Client: Which surface of the target does this nanobody cover?

Consultant: The target is an L-asparaginase N-terminal domain-containing protein, and the nanobody lies across one face of a helix and the strands beside it. The patch mixes hydrophobic side chains with polar and acidic ones, plus some exposed backbone. All structures and outcomes described here are model predictions rather than experimental findings.

Client: The target sequence is: MDKSHRSQSFSAIENSHGEERDEKLKQDDDQSRAIMLIQTGGTIDKDYPRSIGGYAFEIGSSAAQSILERMNLAMPVEYGSVFRKDSQEINDWDRELLSQVCQASTQSRILITHGTDSMIDTAAYLAKKRLPKTIILTGAFRPEKFKDSDADFNVGVAIGALQTIQIHDVFVAMNGRVYWWNEVTRNQETGQFICKLK

The starting nanobody is: QGQLVESGGGLVQPGGSLRLSCADAGDFFSILDMAWYRQAPGKERELVARITKDGSTNYADFVKGRFTISRDNAKSTLYLQMNSLKPEDTAMYYCARLWRAGGRTVVVYWGQGTRVTVSA

Here is the predicted structure of the unmutated complex.
């Protein structure tokens, strides 16, 4: 079936079901690869203050949205924000709300941007909900606005993993690797995300 | 945990009034938009009223000023005051937690519902 014909005039005469089958296959392919990107905050989203009286970096709009919108992606991405918090401010009520948003999403592939300090805690919370989703958490050690930020790299790794992973589970994409939620920890001296020792 | 619990339904005569309540167990109530939906026997769920986290309201056309949605963020409670009830208002009424993704509204959690019956 030629997918390049779907949005134009498919011939209904070839088979009254042929045009409908072509459009359904295109919809199924788009839906199977579609991504919901959810902002929760963290350093990745920090930006210069824009309000009167602001003098410290503030968590602003989604940096990952900005990154992805300029990349001419081959799959649809929908964007939303659940909250804008440093990860140290995130509690289990926040994680429960996040899990409800994930469950309600029509996409099976979810990218969550999140602060680094409690990212693994949130990954574990979501994993224990057993959602029928492939969920990857990522973030950045440096704000996306910084020239030397790791934000673009981490988002790119996460997108690639979301298109490749075939199972429903929760992962952390940091430091160039994609970890299972229960196989990742932090190096206490460097802050690097690393594999747990068994 | 994070549950929505409706109450206040019951049997009422035409022209009567009921006040529905929805207690939200989560501490995130004040940051969310909320809604009431209803489902009559044999019909799909339909929006009744919606209220933003900031208090702005929107009503379905069939409400015609008879219902008032409100919220009390301090009590984490959503309300629906229903006046001038008609038999066609008979339905299960559901509290809904809303989230906005891009340009569309998503129901992220449904309460279990409370039954409203309007009959002589």
């Amino acid at each position: 079936m030629d997918k390049s014909h779907r949005s134009q005039s498919f011939s209904a005469i070839e088979n009254s079901h042929g045009e409908e089958r072509d459009e359904k296959l295109k919809q199924d392919d788009d839906q199977s690869r579609a991504i919901m990107l959810i902002q929760t905050g963290g350093t990745i989203d920090k930006d210069y203050p824009r309000s009167i009286g602001g003098y410290a970096f503030e968590i602003g709009s989604s940096a990952a949205q900005s990154i992805l919108e300029r990349m001419n992606l081959a799959m649809p991405v929908e964007y939303g924000s659940v909250f804008r918090k440093d990860s140290q401010e995130i509690n289990d009520w926040d994680r429960e709300l996040l899990s409800q948003v994930c469950q309600a999403s029509t996409q099976s592939r979810i990218l969550i941007t999140h602060g680094t300090d409690s990212m693994i805690d949130t990954a574990a919370y979501l994993a224990k909900k057993r959602l029928p989703k492939t969920i990857i958490l990522t973030g950045a050690f440096r704000p996306e606005k910084f020239k030397d930020s790791d934000a673009d790299f981490n988002v790119g790794v996460a997108i690639g993993a979301l298109q490749t992973i075939q199972i429903h589970d929760v992962f952390v994409a940091m430091n160039g690797r994609v970890y299972w939620w229960n196989e990742v920890t932090r190096n206490q001296e460097t802050g690097q995300f690393i594999c747990k020792l068994k | 945990q994070g549950q929505l619990v409706e109450s206040g339904g019951g049997l009422v005569q035409p022209g009567g009034s009921l006040r529905l309540s929805c207690a939200d167990a989560g501490d995130f109530f004040s940051i969310l938009d909320m809604a009431w939906y209803r489902q009559a026997p044999g019909k799909e769920r339909e929006l009744v009223a919606r209220i933003t986290k900031d208090g702005s309201t929107n009503y379905a056309d069939f409400v015609k000023g008879r219902f008032t949605i409100s919220r009390d963020n301090a009590k984490s409670t959503l309300y629906l005051q229903m006046n001038s009830l008609k038999p066609e208002d008979t339905a299960m009424y559901y509290c809904a937690r809303l989230w906005r993704a891009g340009g569309r509204t998503v129901v992220v959690y449904w309460g279990q519902g409370t039954r409203v019956t309007v009959s002589a």

How are the trials compared?

Consultant: Each change is made to the best design so far, called the reference, and judged against it. Residues are numbered sequentially along each chain, not by an antibody scheme.

Client: The first trial changes the binder's Trp99 to Phe, in CDR3. What happens?

Consultant: It is predicted to impair binding severely. Trp99 rests against the target's Met36, Gly80, Ser81, Val82 and Val101, and hydrogen bonds to the backbone of Ser81. With Phe, the nanobody has no reliable placement on the target. Phe is still aromatic, but it is smaller and lacks the indole NH, so it probably loses both surface coverage and the hydrogen bond.

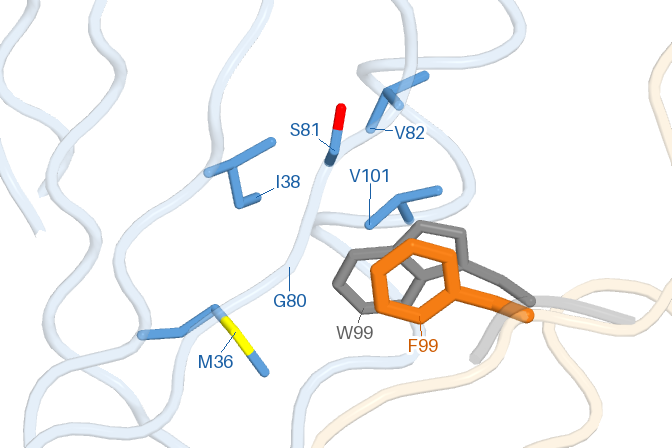
Binder Trp99 (gray) to Phe (orange), overlaid on the reference pose, with target residues including Met36, Ser81 and Val101 in blue. Dashes in these pictures mark polar contacts in a single prediction; the text follows the consensus of the predictions, so the two can differ.

Client: And next door, the binder's Arg100 to Ser?

Consultant: That change is predicted to impair binding. Arg100 only grazes the target's Gly80, and Ser makes no lasting contact, so the contacts explain little. Arginine may help through its charge or its influence on the loop's shape.

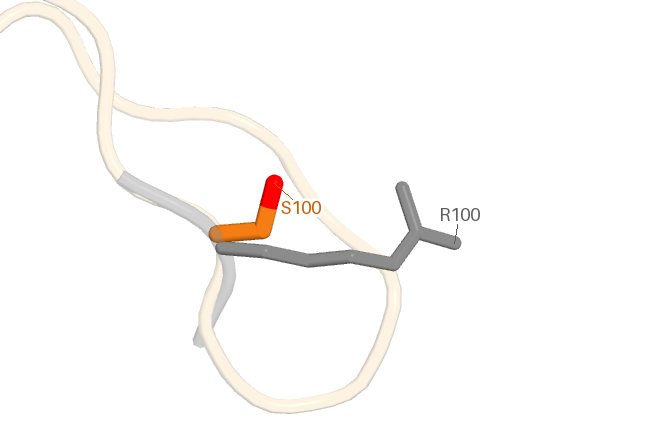
Binder Arg100 to Ser, with no target residue near enough to be drawn.

Client: What about the binder's Trp99 to Met?

Consultant: Met is predicted to impair binding sharply. The tryptophan's packing and its bond to the target's Ser81 give way to a complex that cannot be modelled with confidence. A flexible hydrophobic chain seems no better able than Phe to replace a broad, flat ring bearing a hydrogen bond donor.

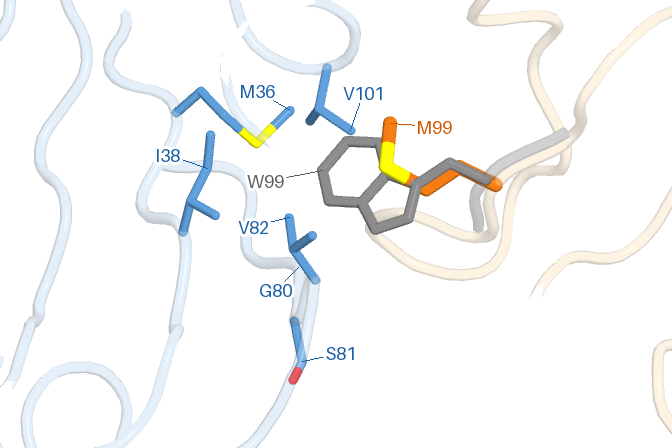
Binder Trp99 to Met, overlaid on the reference pose near target Met36, Ser81, Val82 and Val101.

Client: Further along the binder's CDR3, how does Tyr109 to Thr fare?

Consultant: It is predicted to impair binding. Tyr109 lies against the target's Gln100, and Thr keeps that contact and even adds a hydrogen bond to it. Meanwhile, the binder's Val108 gains contact with target Gln100 but loses target Ala104. The new bond apparently does not make up for the missing ring and the altered packing.

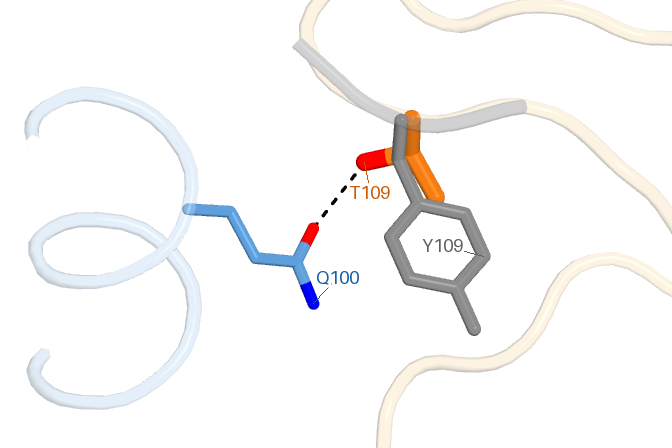
Binder Tyr109 to Thr beside target Gln100.

Client: What does the binder's Arg97 to Thr do, at the base of CDR3?

Consultant: This one is predicted to impair binding greatly. Arg97 hydrogen bonds to the target's Gln100, whereas Thr has no consistent contact, presumably because it is too short. Other contacts shift too: the binder's Asp27 leaves target Trp93, its Val108 trades target Ala104 for Gln100, and its Val106 settles against Ala104.

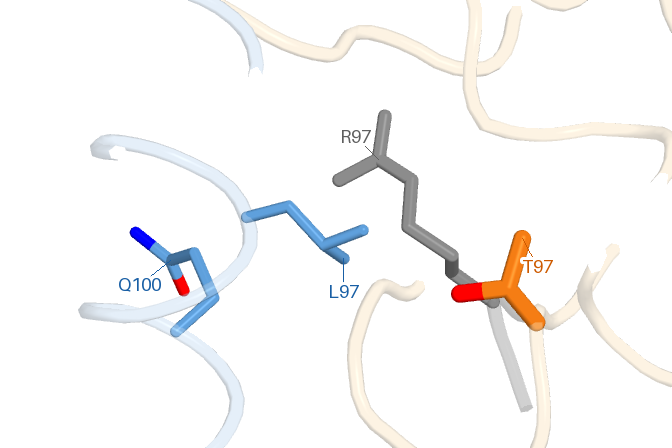
Binder Arg97 to Thr, with target Leu97 and Gln100.

Client: And the binder's Trp99 to Gln?

Consultant: Gln is predicted to impair binding severely, and it leaves no dependable pose to inspect. Its amide could in principle donate a hydrogen bond to the target's Ser81, as the indole does, but it offers little hydrophobic surface to target Met36, Val82 and Val101. A donor alone appears insufficient.

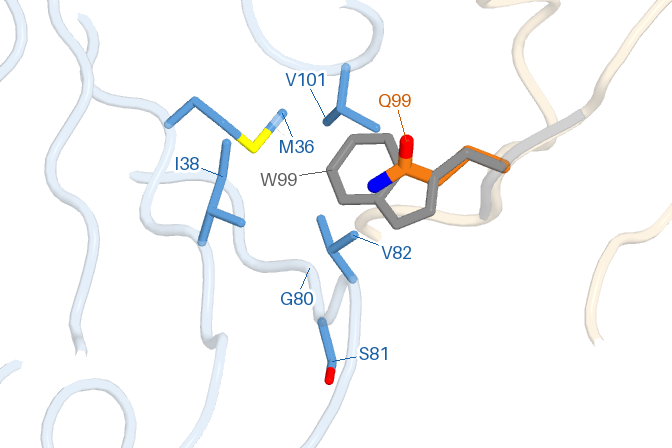
Binder Trp99 to Gln, overlaid on the reference pose near target Met36, Gly80, Ser81 and Val82.

Client: How about the binder's Arg97 to Ser?

Consultant: It is predicted to impair binding by a wide margin. Like Thr, Ser gives up the hydrogen bond to target Gln100 and finds no stable partner. The binder's Ala101 also loses target Glu78, and its Val108 loses target Val101 and Ala104. New contacts, such as binder Phe28 with target Glu96, do not compensate. Both replacements suggest that arginine's long reach helps hold the interface in register.

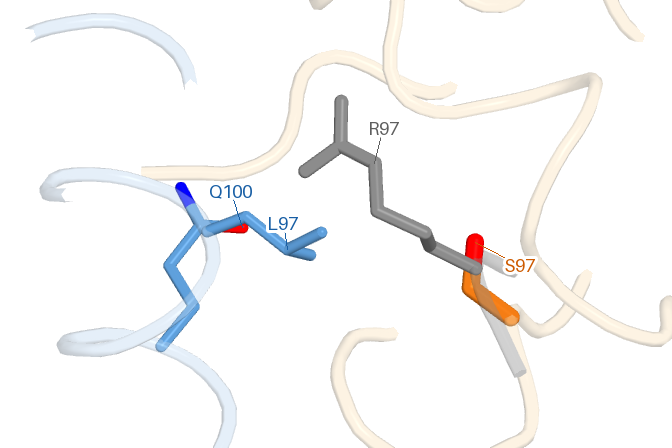
Binder Arg97 to Ser, with target Leu97 and Gln100.

Client: In the binder's CDR1, what comes of Asp27 to Ile?

Consultant: Ile is predicted to impair binding. Either side chain sits against the target's Trp93, so the contacts do not account for the difference. Possibly this position is partly exposed to water, which would suit Asp better.

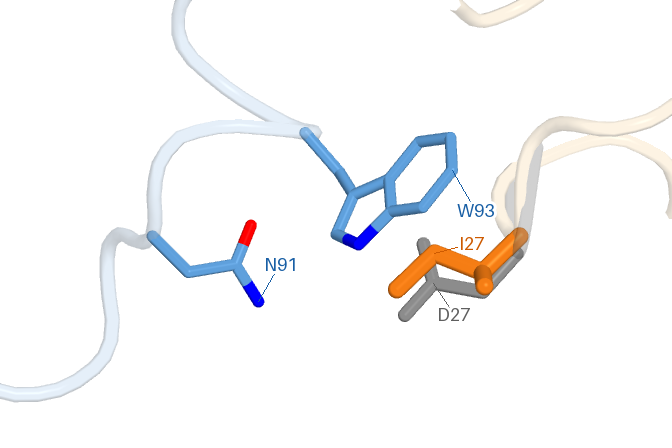
Binder Asp27 to Ile near target Asn91 and Trp93, with the reference overlaid on the variant's pose.

Client: Back in CDR3, what about the binder's Val106 to Ile?

Consultant: That is predicted to improve binding, and the variant becomes the reference. Val106 only brushes the target's Ala104, while Ile brushes both Ala104 and Met36. Its extra carbon plausibly extends toward that hydrophobic surface while preserving valine's branched shape, although such light contacts make the explanation tentative.

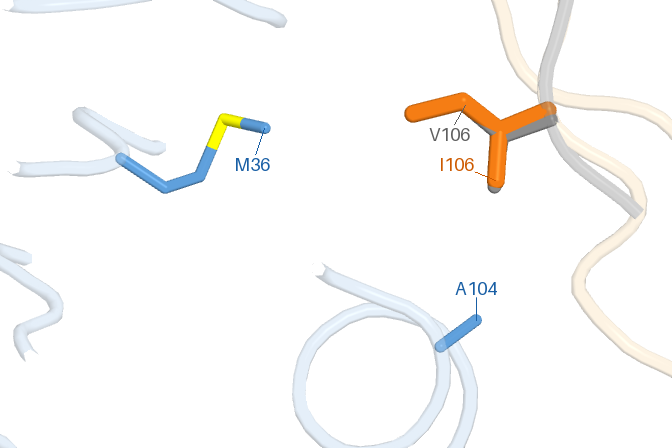
Binder Val106 to Ile, with target Met36 and Ala104.

Client: With Ile106 carried forward, what does the binder's Arg104 to Val do?

Consultant: It is predicted to impair binding drastically. Arg104, in CDR3, forms a salt bridge with the target's Glu78, and with Val the nanobody's position becomes uncertain. A short, neutral side chain cannot pair with that carboxylate, which suggests that the charge pair helps secure the loop to the strand.

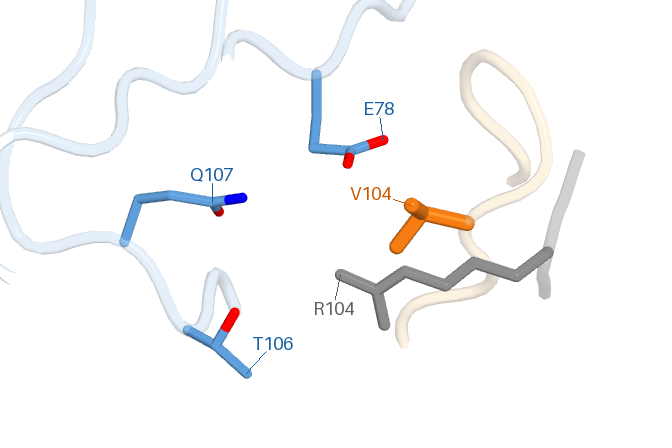
Binder Arg104 to Val, with target Glu78, Thr106 and Gln107.

Client: And Val107 to Ile, in the same binder loop?

Consultant: Predicted binding is essentially unchanged, so the reference keeps Val107. Both residues just skim the target's Ala104, and the added carbon seems to find nothing further to engage.

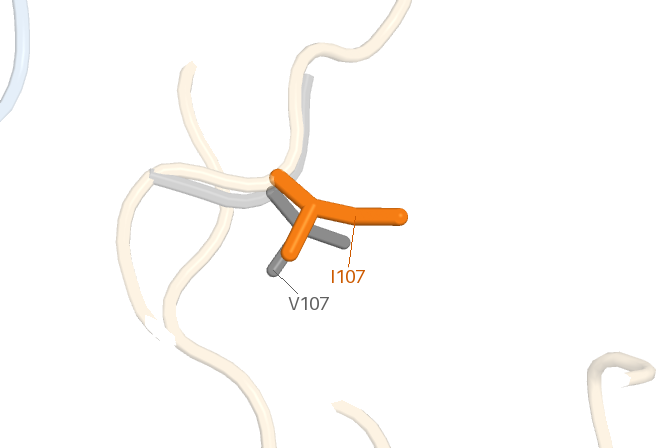
Binder Val107 to Ile, with no target residue close enough to be shown.

Client: What happens with the binder's Gly102 to Tyr, in the middle of CDR3?

Consultant: The change is predicted to impair binding. Gly102 makes a backbone-to-backbone hydrogen bond with the target's Tyr79. The new tyrosine retains it and adds packing against Tyr79, but the binder's Ala101 loses the contact it has with target Met36 in the reference. Glycine may permit a loop shape that a bulkier residue disturbs.

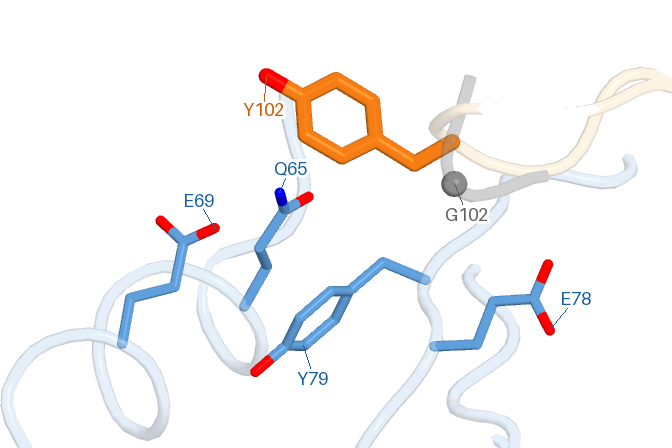
Binder Gly102 to Tyr, with target Gln65, Glu69, Glu78 and Tyr79.

Client: How does the binder's Val108 to Ile turn out?

Consultant: Ile here is predicted to improve binding. In the reference, this CDR3 valine sits against Val101 and Ala104 on the target's helix. Ile holds on to both and also reaches target Gln100, probably filling the space along the helix more completely. The new reference carries both Ile106 and Ile108.

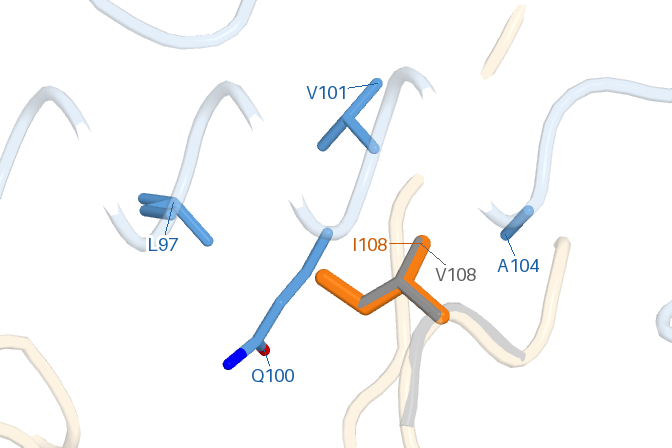
Binder Val108 to Ile near target Leu97, Gln100, Val101 and Ala104, with the earlier binder overlaid on the new pose.

Client: What does the binder's Arg100 to Ser do on this new background?

Consultant: Once again it is predicted to impair binding. Arginine's faint contact with target Gly80 disappears, and Ser forms nothing steady in its place. The repeat suggests that Arg100 contributes something that direct contacts do not reveal.

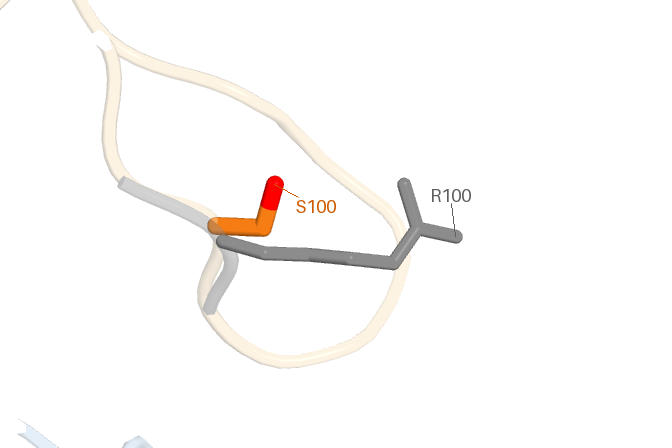
Binder Arg100 to Ser, with no target residue within drawing range.

Client: And the binder's Phe28 to Ile, in CDR1?

Consultant: That is predicted to impair binding strongly. In the reference, Phe28 spans Trp93, Glu96 and Leu97 on the target's helix. Ile still meets Trp93 and Leu97 but no longer Glu96. Being hydrophobic is apparently not enough, and the flat ring probably covers this stretch better than a compact, branched chain.

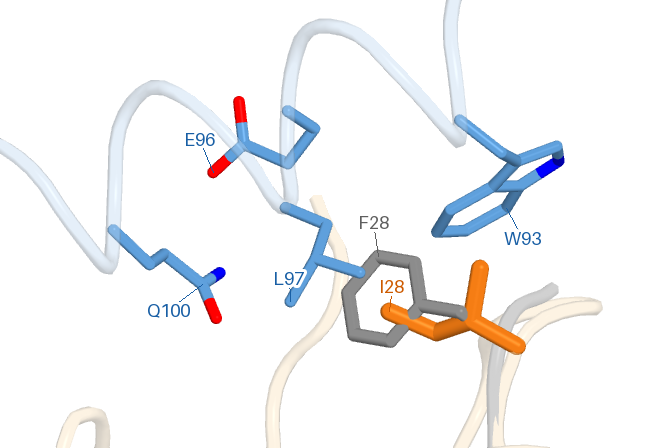
Binder Phe28 to Ile, with target Trp93, Glu96, Leu97 and Gln100.

Client: What about the binder's Tyr109 to Asn?

Consultant: Asn is predicted to impair binding heavily. Where Tyr lies firmly against target Gln100, Asn hardly reaches it. The binder's Arg97 also loses its hydrogen bond to Gln100, and its Ile108 loses target Ala104. Taken with the Thr trial, this suggests that the ring both contacts the target and supports nearby binder residues.

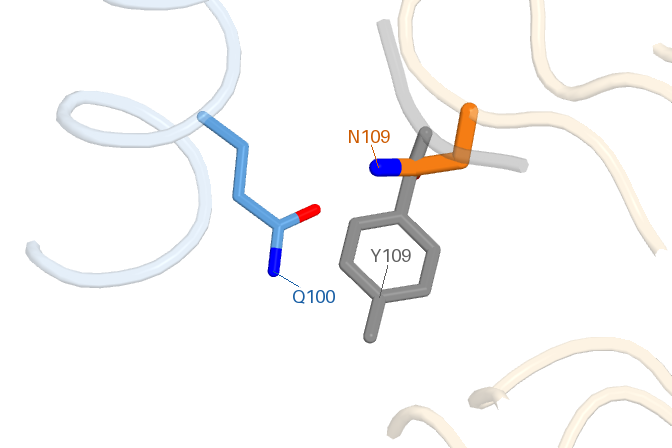
Binder Tyr109 to Asn beside target Gln100.

Client: How does the binder's Ile108 to Ser fare?

Consultant: It is predicted to impair binding severely. Ile covers target Gln100, Val101 and Ala104, while the Ser variant has no convincing docked arrangement. A small hydroxyl side chain would likely leave a gap and put a polar group against a largely nonpolar surface. That fits the predicted preference for Ile over Val, and for both over Ser.

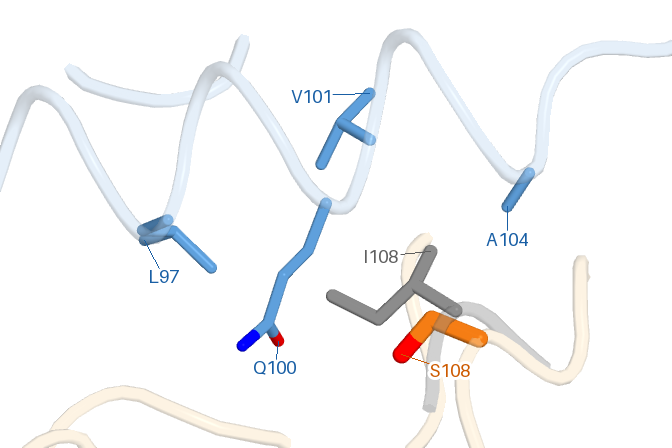
Binder Ile108 to Ser, with target Leu97, Gln100, Val101 and Ala104.

Client: And the binder's Val107 to Phe?

Consultant: Phe is predicted to impair binding greatly. Val107 has only a glancing contact with target Ala104, yet with Phe the complex can no longer be placed reliably. Since Ile is tolerated, the ring may simply be too bulky, crowding either the target's helix or the binder's own loop.

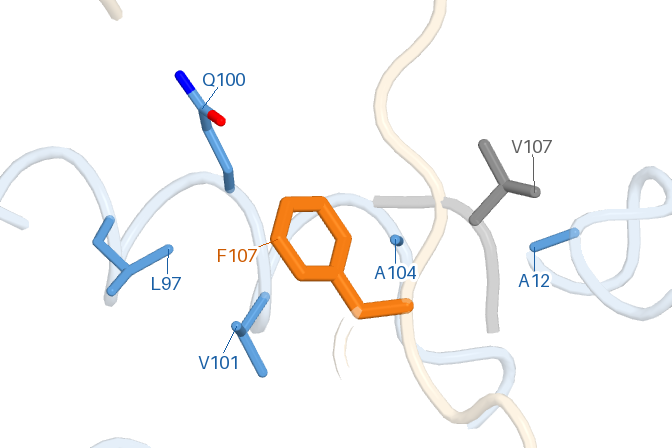
Binder Val107 to Phe, overlaid on the reference pose near target Leu97, Gln100, Val101 and Ala104.

Client: Which design comes out best overall?

Consultant: The one combining Val106 to Ile and Val108 to Ile. Together, these binder changes are predicted to improve binding greatly over the start, and the interface is modelled with confidence.

Its sequence is: QGQLVESGGGLVQPGGSLRLSCADAGDFFSILDMAWYRQAPGKERELVARITKDGSTNYADFVKGRFTISRDNAKSTLYLQMNSLKPEDTAMYYCARLWRAGGRTIVIYWGQGTRVTVSA

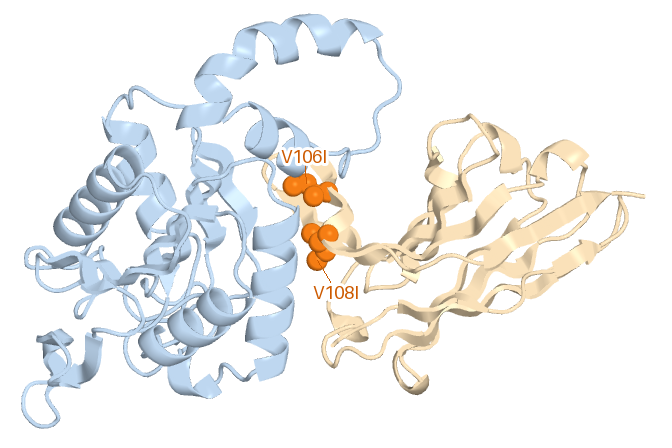
The whole final complex, with the target pale blue, the binder pale orange, and binder Ile106 and Ile108 as orange spheres.

Client: So what does this target want from a binder?

Consultant: Along the strands, the predictions favor Trp at binder position 99, combining broad packing with a hydrogen bond to the target's Ser81 backbone. They also favor Arg at 104 to pair with target Glu78, and Gly at 102, where the backbone bonds to target Tyr79.

Along the helix, they favor aromatic rings at binder positions 28 and 109, and the long Arg97 to reach target Gln100. The predicted gains come from slightly larger branched hydrophobic side chains: binder Ile108 against target Gln100, Val101 and Ala104, and binder Ile106 near target Met36 and Ala104. The binder's Asp27 and Arg100 are also preferred to the replacements tried, for reasons the contacts leave unclear.

The predictions argue against shrinking the binder's aromatics, shortening its interface arginines, putting a small polar residue at 108, or adding a ring at 102 or 107. They favor modest hydrophobic growth that leaves the existing anchors in place.